Nanobody edits at the surface of GrpE

The target is GrpE from Eubacteriales: MENEKKDIDNLQDDVAVSEEIDKNVNLEQESCSDKEVLESESDGICSNDDENSQNEESEPALRIGLLEKTIKDKEDAYLRLNAEYSNYRRRTSEEKLTIGLFANEKIMSELIPIIDNMERALSSFDEKESSMYQGVDLVYKQLIDVLAKQGLEEIYPKMGDDFDHNFHMAVLQEPSEEFEAGKVTMVLQRGYKLGKKVLRAAMVKVSS

The starting binder is a 112-residue nanobody: EVQLVESGGGLVQAGGSLRLSCVASGIKKFDGMQAWYRQPPGNERDWVATIDDERTWFADSVKGRFTVSRDNAKNTLYLQMNSLEPEDTATYYCWDFQSQIWGQGTLVTVSS

Structure prediction before any mutation:
């Protein structure tokens, strides 16, 4: 018996996942000292009704205390369950975002060489005022914007920035008269990252 | 599919030499730029040497001791390591710029 609790869960809305409802436990009325459970009740010899030489207020007060402790224990369990559920929902939402980024990872990685080729094609135009250049440049910029809204970010250090093993990959080192050792002197190829994941490090020359 | 497989690693005494090989499959030949990297135990992967169609480049720590070459008839990249020191102990990886693919690595241990 006892269970209703609603939980009823929620119903609402597009985001509600759980929703909710039931149970109780009037376990009542624990019968009779129990020992006279079935037969005594049938006999009517059970004298649970009246032999109150004891303090009747004492027995109800003790039972009320037990029930109050039970209510407190259930309230504490409910609060703990809510906290666990809230933590679960938060963790699951973070995991869903991560899964979404990973689902796009392969497509984004395959698009990177195509982006490189579009950049190379744009740099080969002689006239940057032609309608063909401007048309292709617009499409390129729209593509980059769409990918950026899905989390793609470029890695393109400036000359003189420190080399960073997390985002850059040295492909060669040469002495430089302009920069100290350990600086990026040229970017050979742009890098890209998706969220926290580096899809391609920026390929750089590093001063030695 | 392109795969790179390194070999030639092993145990060698300080002052000794090893030659590593990286064999490519799934492409017609190595062209453009390839590189060797190494990852010492417990550390990050470090650049060692690079070769392209015209030149070679080396990290300062290995200049004069290591050389890099290619044999396009065998689709193989080589790293010749001489005068090895215990600090050269690492897993060595080859890398191909065009395909962006790494090999699986070959372990080199230099004992003192």
């Amino acid at each position: 018996m006892e269970n209703e609790k609603k939980d009823i869960d929620n119903l609402q809305d597009d985001v509600a996942v759980s929703e909710e409802i039931d149970k109780n436990v009037n376990l009542e009325q624990e019968s009779c000292s129990d020992k006279e459970v079935l037969e005594s009740e049938s006999d009517g010899i059970c004298s649970n009704d009246d032999e109150n030489s004891q303090n009747e207020e004492s027995e109800p007060a003790l039972r009320i205390g037990l029930l109050e402790k039970t209510i407190k224990d259930k309230e504490d369990a409910y609060l703990r369950l809510n906290a666990e559920y809230s933590n679960y929902r938060r963790r699951t939402s973070e995991e869903k975002l991560t899964i979404g980024l990973f689902a796009n990872e392969k497509i984004m990685s395959e698009l990177i060489p195509i982006i490189d080729n579009m950049e190379r094609a744009l740099s080969s135009f002689d006239e940057k005022e032609s309608s063909m250049y401007q048309g292709v440049d617009l499409v390129y910029k729209q593509l980059i914007d769409v990918l950026a809204k899905q989390g793609l970010e470029e890695i393109y250090p400036k000359m003189g920035d420190d080399f960073d093993h997390n985002f850059h990959m040295a492909v060669l080192q040469e002495p430089s008269e302009e920069f100290e050792a350990g600086k990026v002197t040229m970017v050979l190829q742009r890098g890209y990252k998706l969220g926290k994941k580096v899809l391609r490090a920026a390929m750089v020359k590093v001063s030695s | 599919e392109v795969q790179l497989v390194e070999s030639g690693g092993g145990l060698v005494q300080a002052g000794g030499s090893l030659r590593l090989s990286c064999v490519a499959s799934g492409i017609k030949k190595f062209d453009g730029m390839q590189a060797w990297y190494r990852q010492p135990p417990g550390n990050e992967r470090d650049w060692v040497a690079t070769i392209d169609d015209e030149r070679t480049w080396f990290a300062d720590s290995v200049k004069g001791r290591f050389t890099v070459s290619r044999d396009n008839a065998k689709n193989t990249l080589y790293l010749q390591m001489n005068s090895l020191e215990p600090e050269d102990t690492a897993t060595y990886y080859c890398w191909d710029f065009q395909s962006q693919i790494w090999g699986q690595g070959t372990l080199v241990t230099v004992s003192s």

Residues are numbered sequentially along each chain, without an antibody numbering scheme. The structures and binding outcomes are all computed predictions, with no affinity measurements behind them.

The site centres on the target's M169 to E174, mostly strand with V171 in a loop, together with strand residues Q189, R200 and M203. The binder's framework residues Y37, W47 and W102, along with M33 in CDR1 and T50, R55 and W57 in CDR2, cover the first stretch. From CDR3, W95 lies against the target's M169, V171 and M203, while F97 and Q100 reach Q189. Each variant is compared with the working design, the best so far, which begins as the starting nanobody.

1. Does F97L, in CDR3, reduce the binder's predicted affinity for the target? No, it leaves it about as it is. Leucine rests against the target's Q189 and M203 just as phenylalanine does, suggesting that this contact needs no aromatic ring. The working design keeps F97.

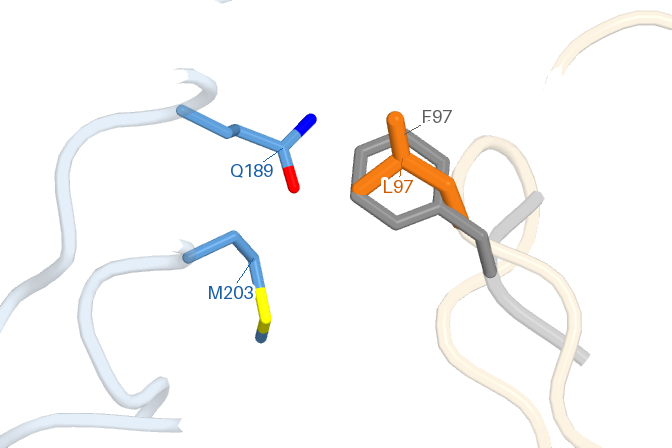
F97L beside the target's Q189 and M203, with the old side chain in gray, the new one in orange and target residues in blue. Only one of the repeated predictions is pictured each time, with dashes for its possible hydrogen bonds; only those that persist from model to model count as bonds in the text.

2. If W95Y went into CDR3, would the modelled complex be more or less stable? Less stable. Tryptophan spans the target's nonpolar M169, V171 and M203, whereas the tyrosine variant has no reliable pose. A smaller, more polar ring may cover this patch less well, and W95 stays.

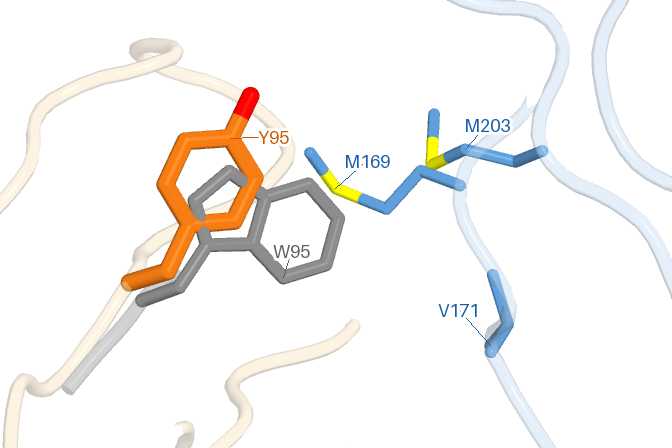
W95Y with the target's M169, V171 and M203.

3. Does the CDR3 variant Q100S retain, exceed or fall short of the working design's predicted binding? It exceeds it. Serine keeps glutamine's hydrogen bond to the target's Q189 and gives up the contact with R200. The pose shifts, and the binder's F97 now meets the target's L188. The shorter side chain may let the loop settle more comfortably. Q100S enters the working design.

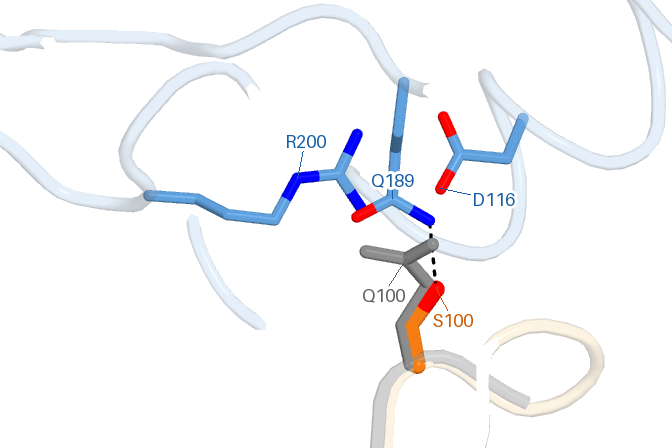
Q100S with the target's D116, Q189 and R200, the old binder laid onto the new pose.

4. Is the W95H variant predicted to bind more tightly or more loosely than the working design? Much more loosely. In the shifted pose, W95 sits against the target's V171 and M203; with histidine, the binder cannot be placed with confidence. Its small polar ring is probably a poor partner for those greasy side chains. The edit is dropped.

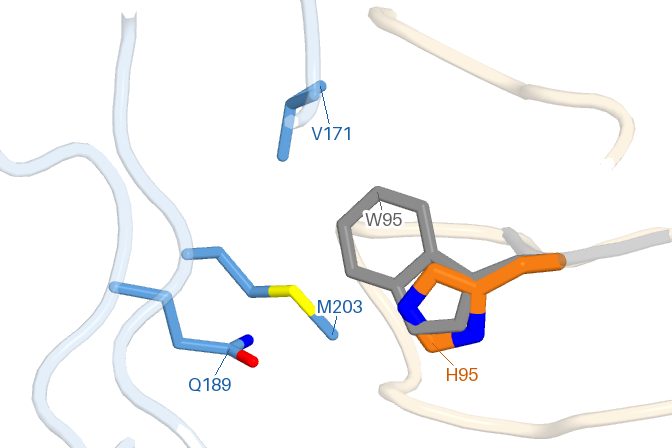
W95H laid onto the earlier design's pose, with the target's V171, Q189 and M203.

5. Does W95F reduce the computed affinity? Yes, sharply. No dependable pose emerges to replace tryptophan's packing on the target's V171 and M203. Phenylalanine is both aromatic and nonpolar, so the position seems to need something more, perhaps the breadth of the double ring. W95 remains.

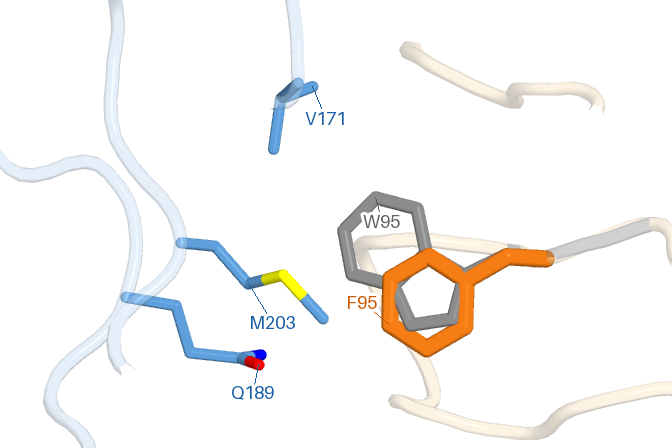
W95F laid onto the earlier design's pose, with the target's V171, Q189 and M203.

6. With S100T, would the predicted complex be more or less stable? Far less stable. Serine hydrogen-bonds to the target's Q189, and threonine also carries a hydroxyl, yet the variant's pose is uncertain. The extra methyl, branching close to the backbone, might crowd the site or alter the loop. S100 is kept.

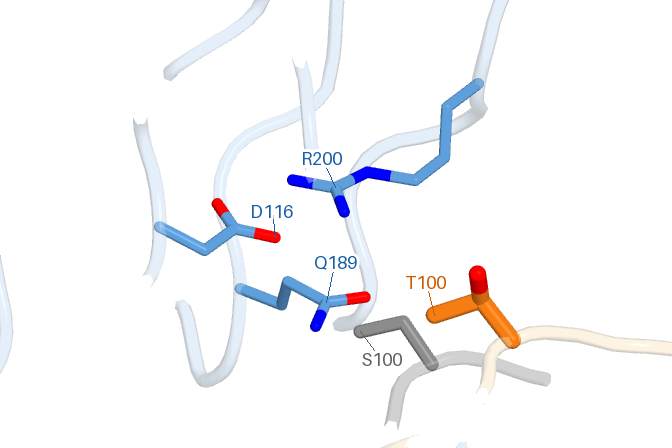
S100T with the target's D116, Q189 and R200.

7. Does T50N, in CDR2, retain, exceed or fall short of the working design's modelled binding? It falls far short. Threonine both presses against the target's V171 and hydrogen-bonds to its backbone, while the asparagine variant yields no trustworthy pose. Asparagine can form hydrogen bonds, but probably cannot match this compact pairing of hydroxyl and methyl. T50 stays.

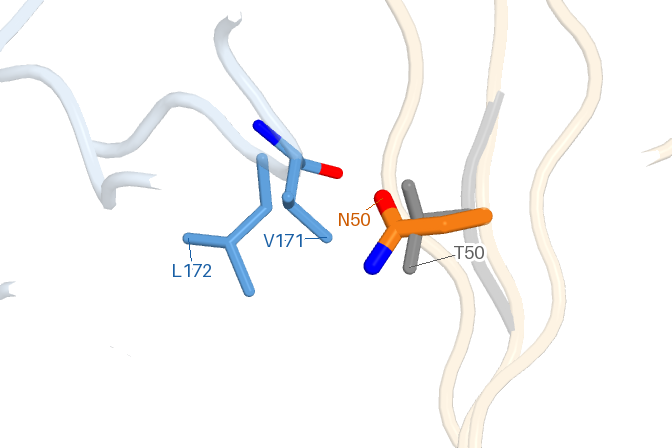
T50N laid onto the earlier design's pose, with the target's V171 and L172.

8. Now that the working design carries S100, is W95Y predicted to make it bind more tightly or more loosely? More loosely. Tyrosine keeps the contact with the target's M203 and adds a hydrogen bond to Q189, but loses V171. The binder's F97 leaves L188 for V171 and M203, and its backbone hydrogen-bonds to Q189. These new contacts apparently cannot make up for tryptophan's fit, and the edit is set aside.

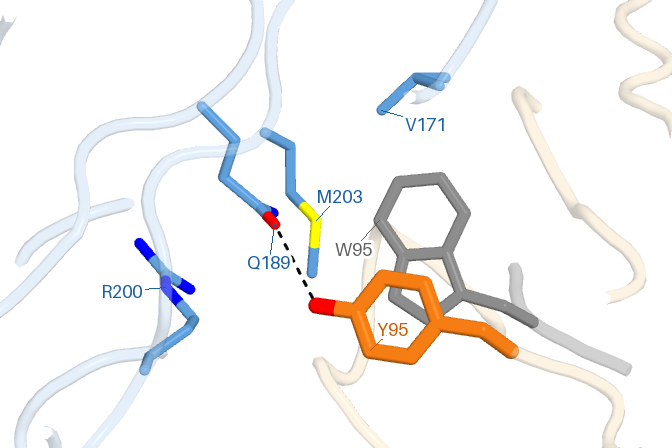
W95Y with the target's V171, Q189, R200 and M203.

9. Does D52E, in CDR2, reduce the predicted affinity? No, it raises it. The edit keeps the negative charge and lengthens the side chain by one carbon. Neither residue touches the target steadily, so the contacts do not explain the gain. D52E joins Q100S in the working design.

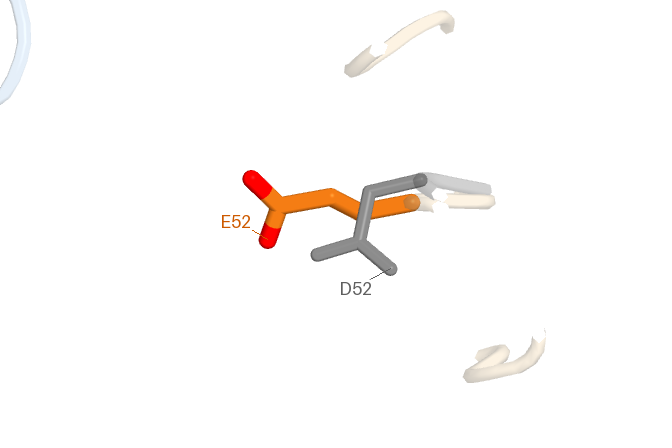
D52E, with no target residue close enough to be drawn.

10. If S100N went into the binder, would the computed complex be more or less stable? Less stable. Serine's hydrogen bond to the target's Q189 gives way to glancing contact with Q189 and R200, and the binder's Y37 stops packing against the target's A170. The amide seems poorly placed to take over the bond, so S100 remains.

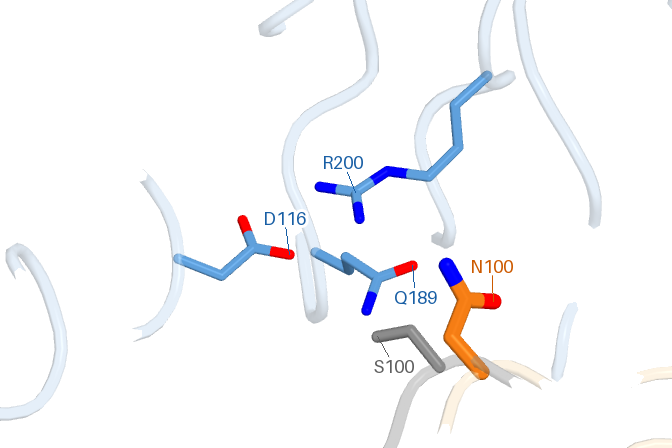
S100N with the target's D116, Q189 and R200.

11. Does W95I retain, exceed or fall short of the working design's predicted binding? It falls short by a wide margin. Tryptophan covers the target's V171 and M203, but the isoleucine variant settles into no convincing pose. As with the smaller rings, the likely shortcoming is the lack of a broad, flat surface. W95 is retained.

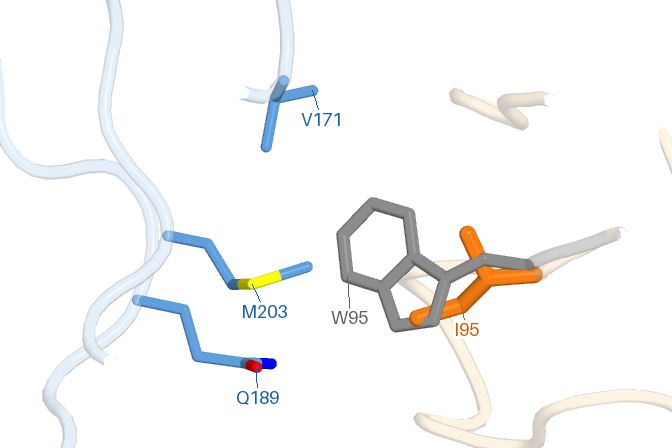
W95I laid onto the earlier design's pose, with the target's V171, Q189 and M203.

12. Is the S100K variant expected to bind more tightly or more loosely than the working design? Far more loosely. Lysine leans on the target's Q189 without serine's hydrogen bond, and the binder's M33 loses contact with the target's V171. A long, positive side chain may be awkward near the target's R120 and R200, even with acidic D116 close by. The edit is dropped.

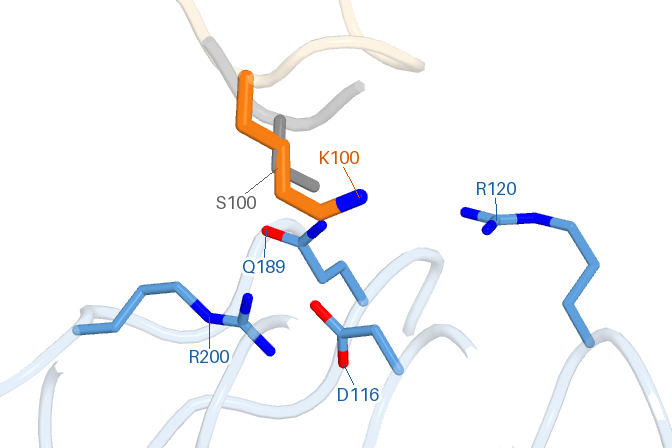
S100K with the target's D116, R120, Q189 and R200.

13. Does F97M reduce the modelled affinity? No, it leaves it much the same. Methionine takes over phenylalanine's contact with the target's L188, and its backbone hydrogen-bonds to Q189. The binder's S100 gains a hydrogen bond to the target's R200, while Y37 loses its packing on A170. Gains and losses may roughly cancel, and F97 stays.

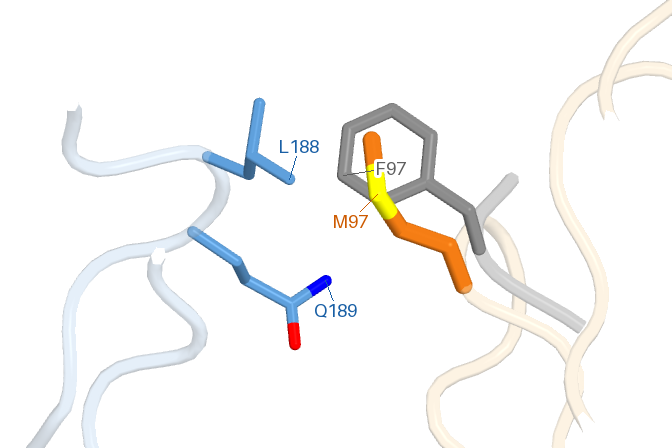
F97M with the target's L188 and Q189.

14. With F97Y, would the predicted complex be more or less stable? About equally stable. Tyrosine keeps the ring against the target's L188 and adds a hydrogen bond to that residue's backbone, while the binder's Y37 again loses its packing on A170. The extra bond brings no evident net benefit, so the working design is unchanged.

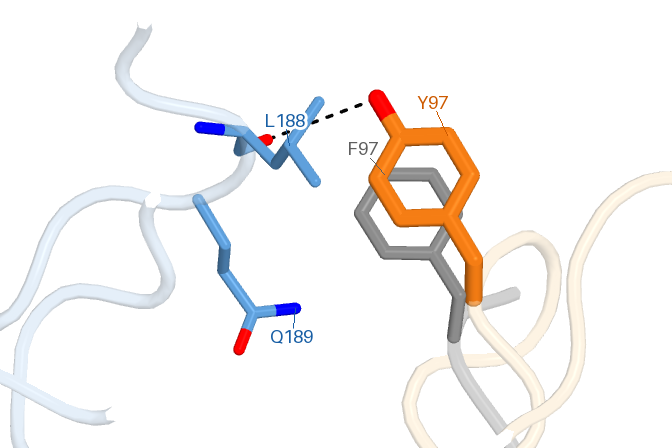
F97Y with the target's L188 and Q189.

15. In the presence of S100 and E52, does F97L retain, exceed or fall short of the working design's predicted binding? It exceeds it. Leucine nestles against both L188 and Q189 of the target, where phenylalanine meets only L188, though the binder's W47 loses contact with A170. The same edit was neutral in the starting nanobody, so its value may depend on the shifted pose. F97L is carried forward.

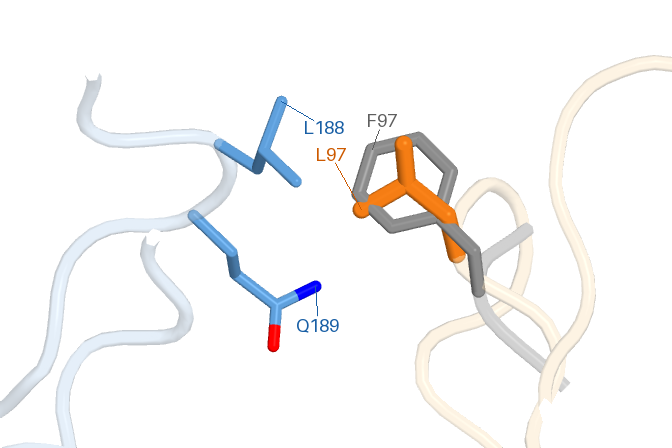
F97L with the target's L188 and Q189.

The best design overall carries D52E, F97L and Q100S: EVQLVESGGGLVQAGGSLRLSCVASGIKKFDGMQAWYRQPPGNERDWVATIEDERTWFADSVKGRFTVSRDNAKNTLYLQMNSLEPEDTATYYCWDLQSSIWGQGTLVTVSS

It is predicted to bind far better than the starting nanobody, with moderate confidence in the modelled interface.

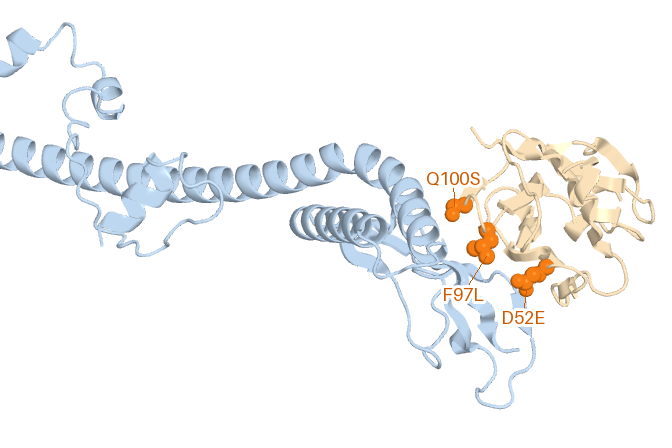
The whole final complex, with the target in pale blue, the binder in pale orange and the side chains that differ from the start as orange spheres.

The predictions favor a binder that surrounds the target's V171 with nonpolar surface and hydrogen-bonds to its backbone. Tryptophan at binder position 95 covers V171 and M203, and threonine at 50 supplies both packing and a backbone bond. Around them, the binder's M33 meets V171 and L188, Y37 and W102 cover M169, and W47 lies along V171 to Q173. W57 touches L172 and hydrogen-bonds to E174, which also forms a salt bridge with R55. These six supporting positions are never edited, so their preferences remain untested.

At binder position 100, the predictions favor serine, whose small polar side chain suits a spot where the final model shows hydrogen bonds to the target's D116 and Q189. Position 97 accepts several largely hydrophobic side chains, with leucine preferred against L188 and Q189 once the other edits are in place. Glutamate is favored over aspartate at 52, for no visible reason. The models argue against tyrosine, histidine, phenylalanine or isoleucine at 95, asparagine at 50, and threonine, asparagine or lysine at 100.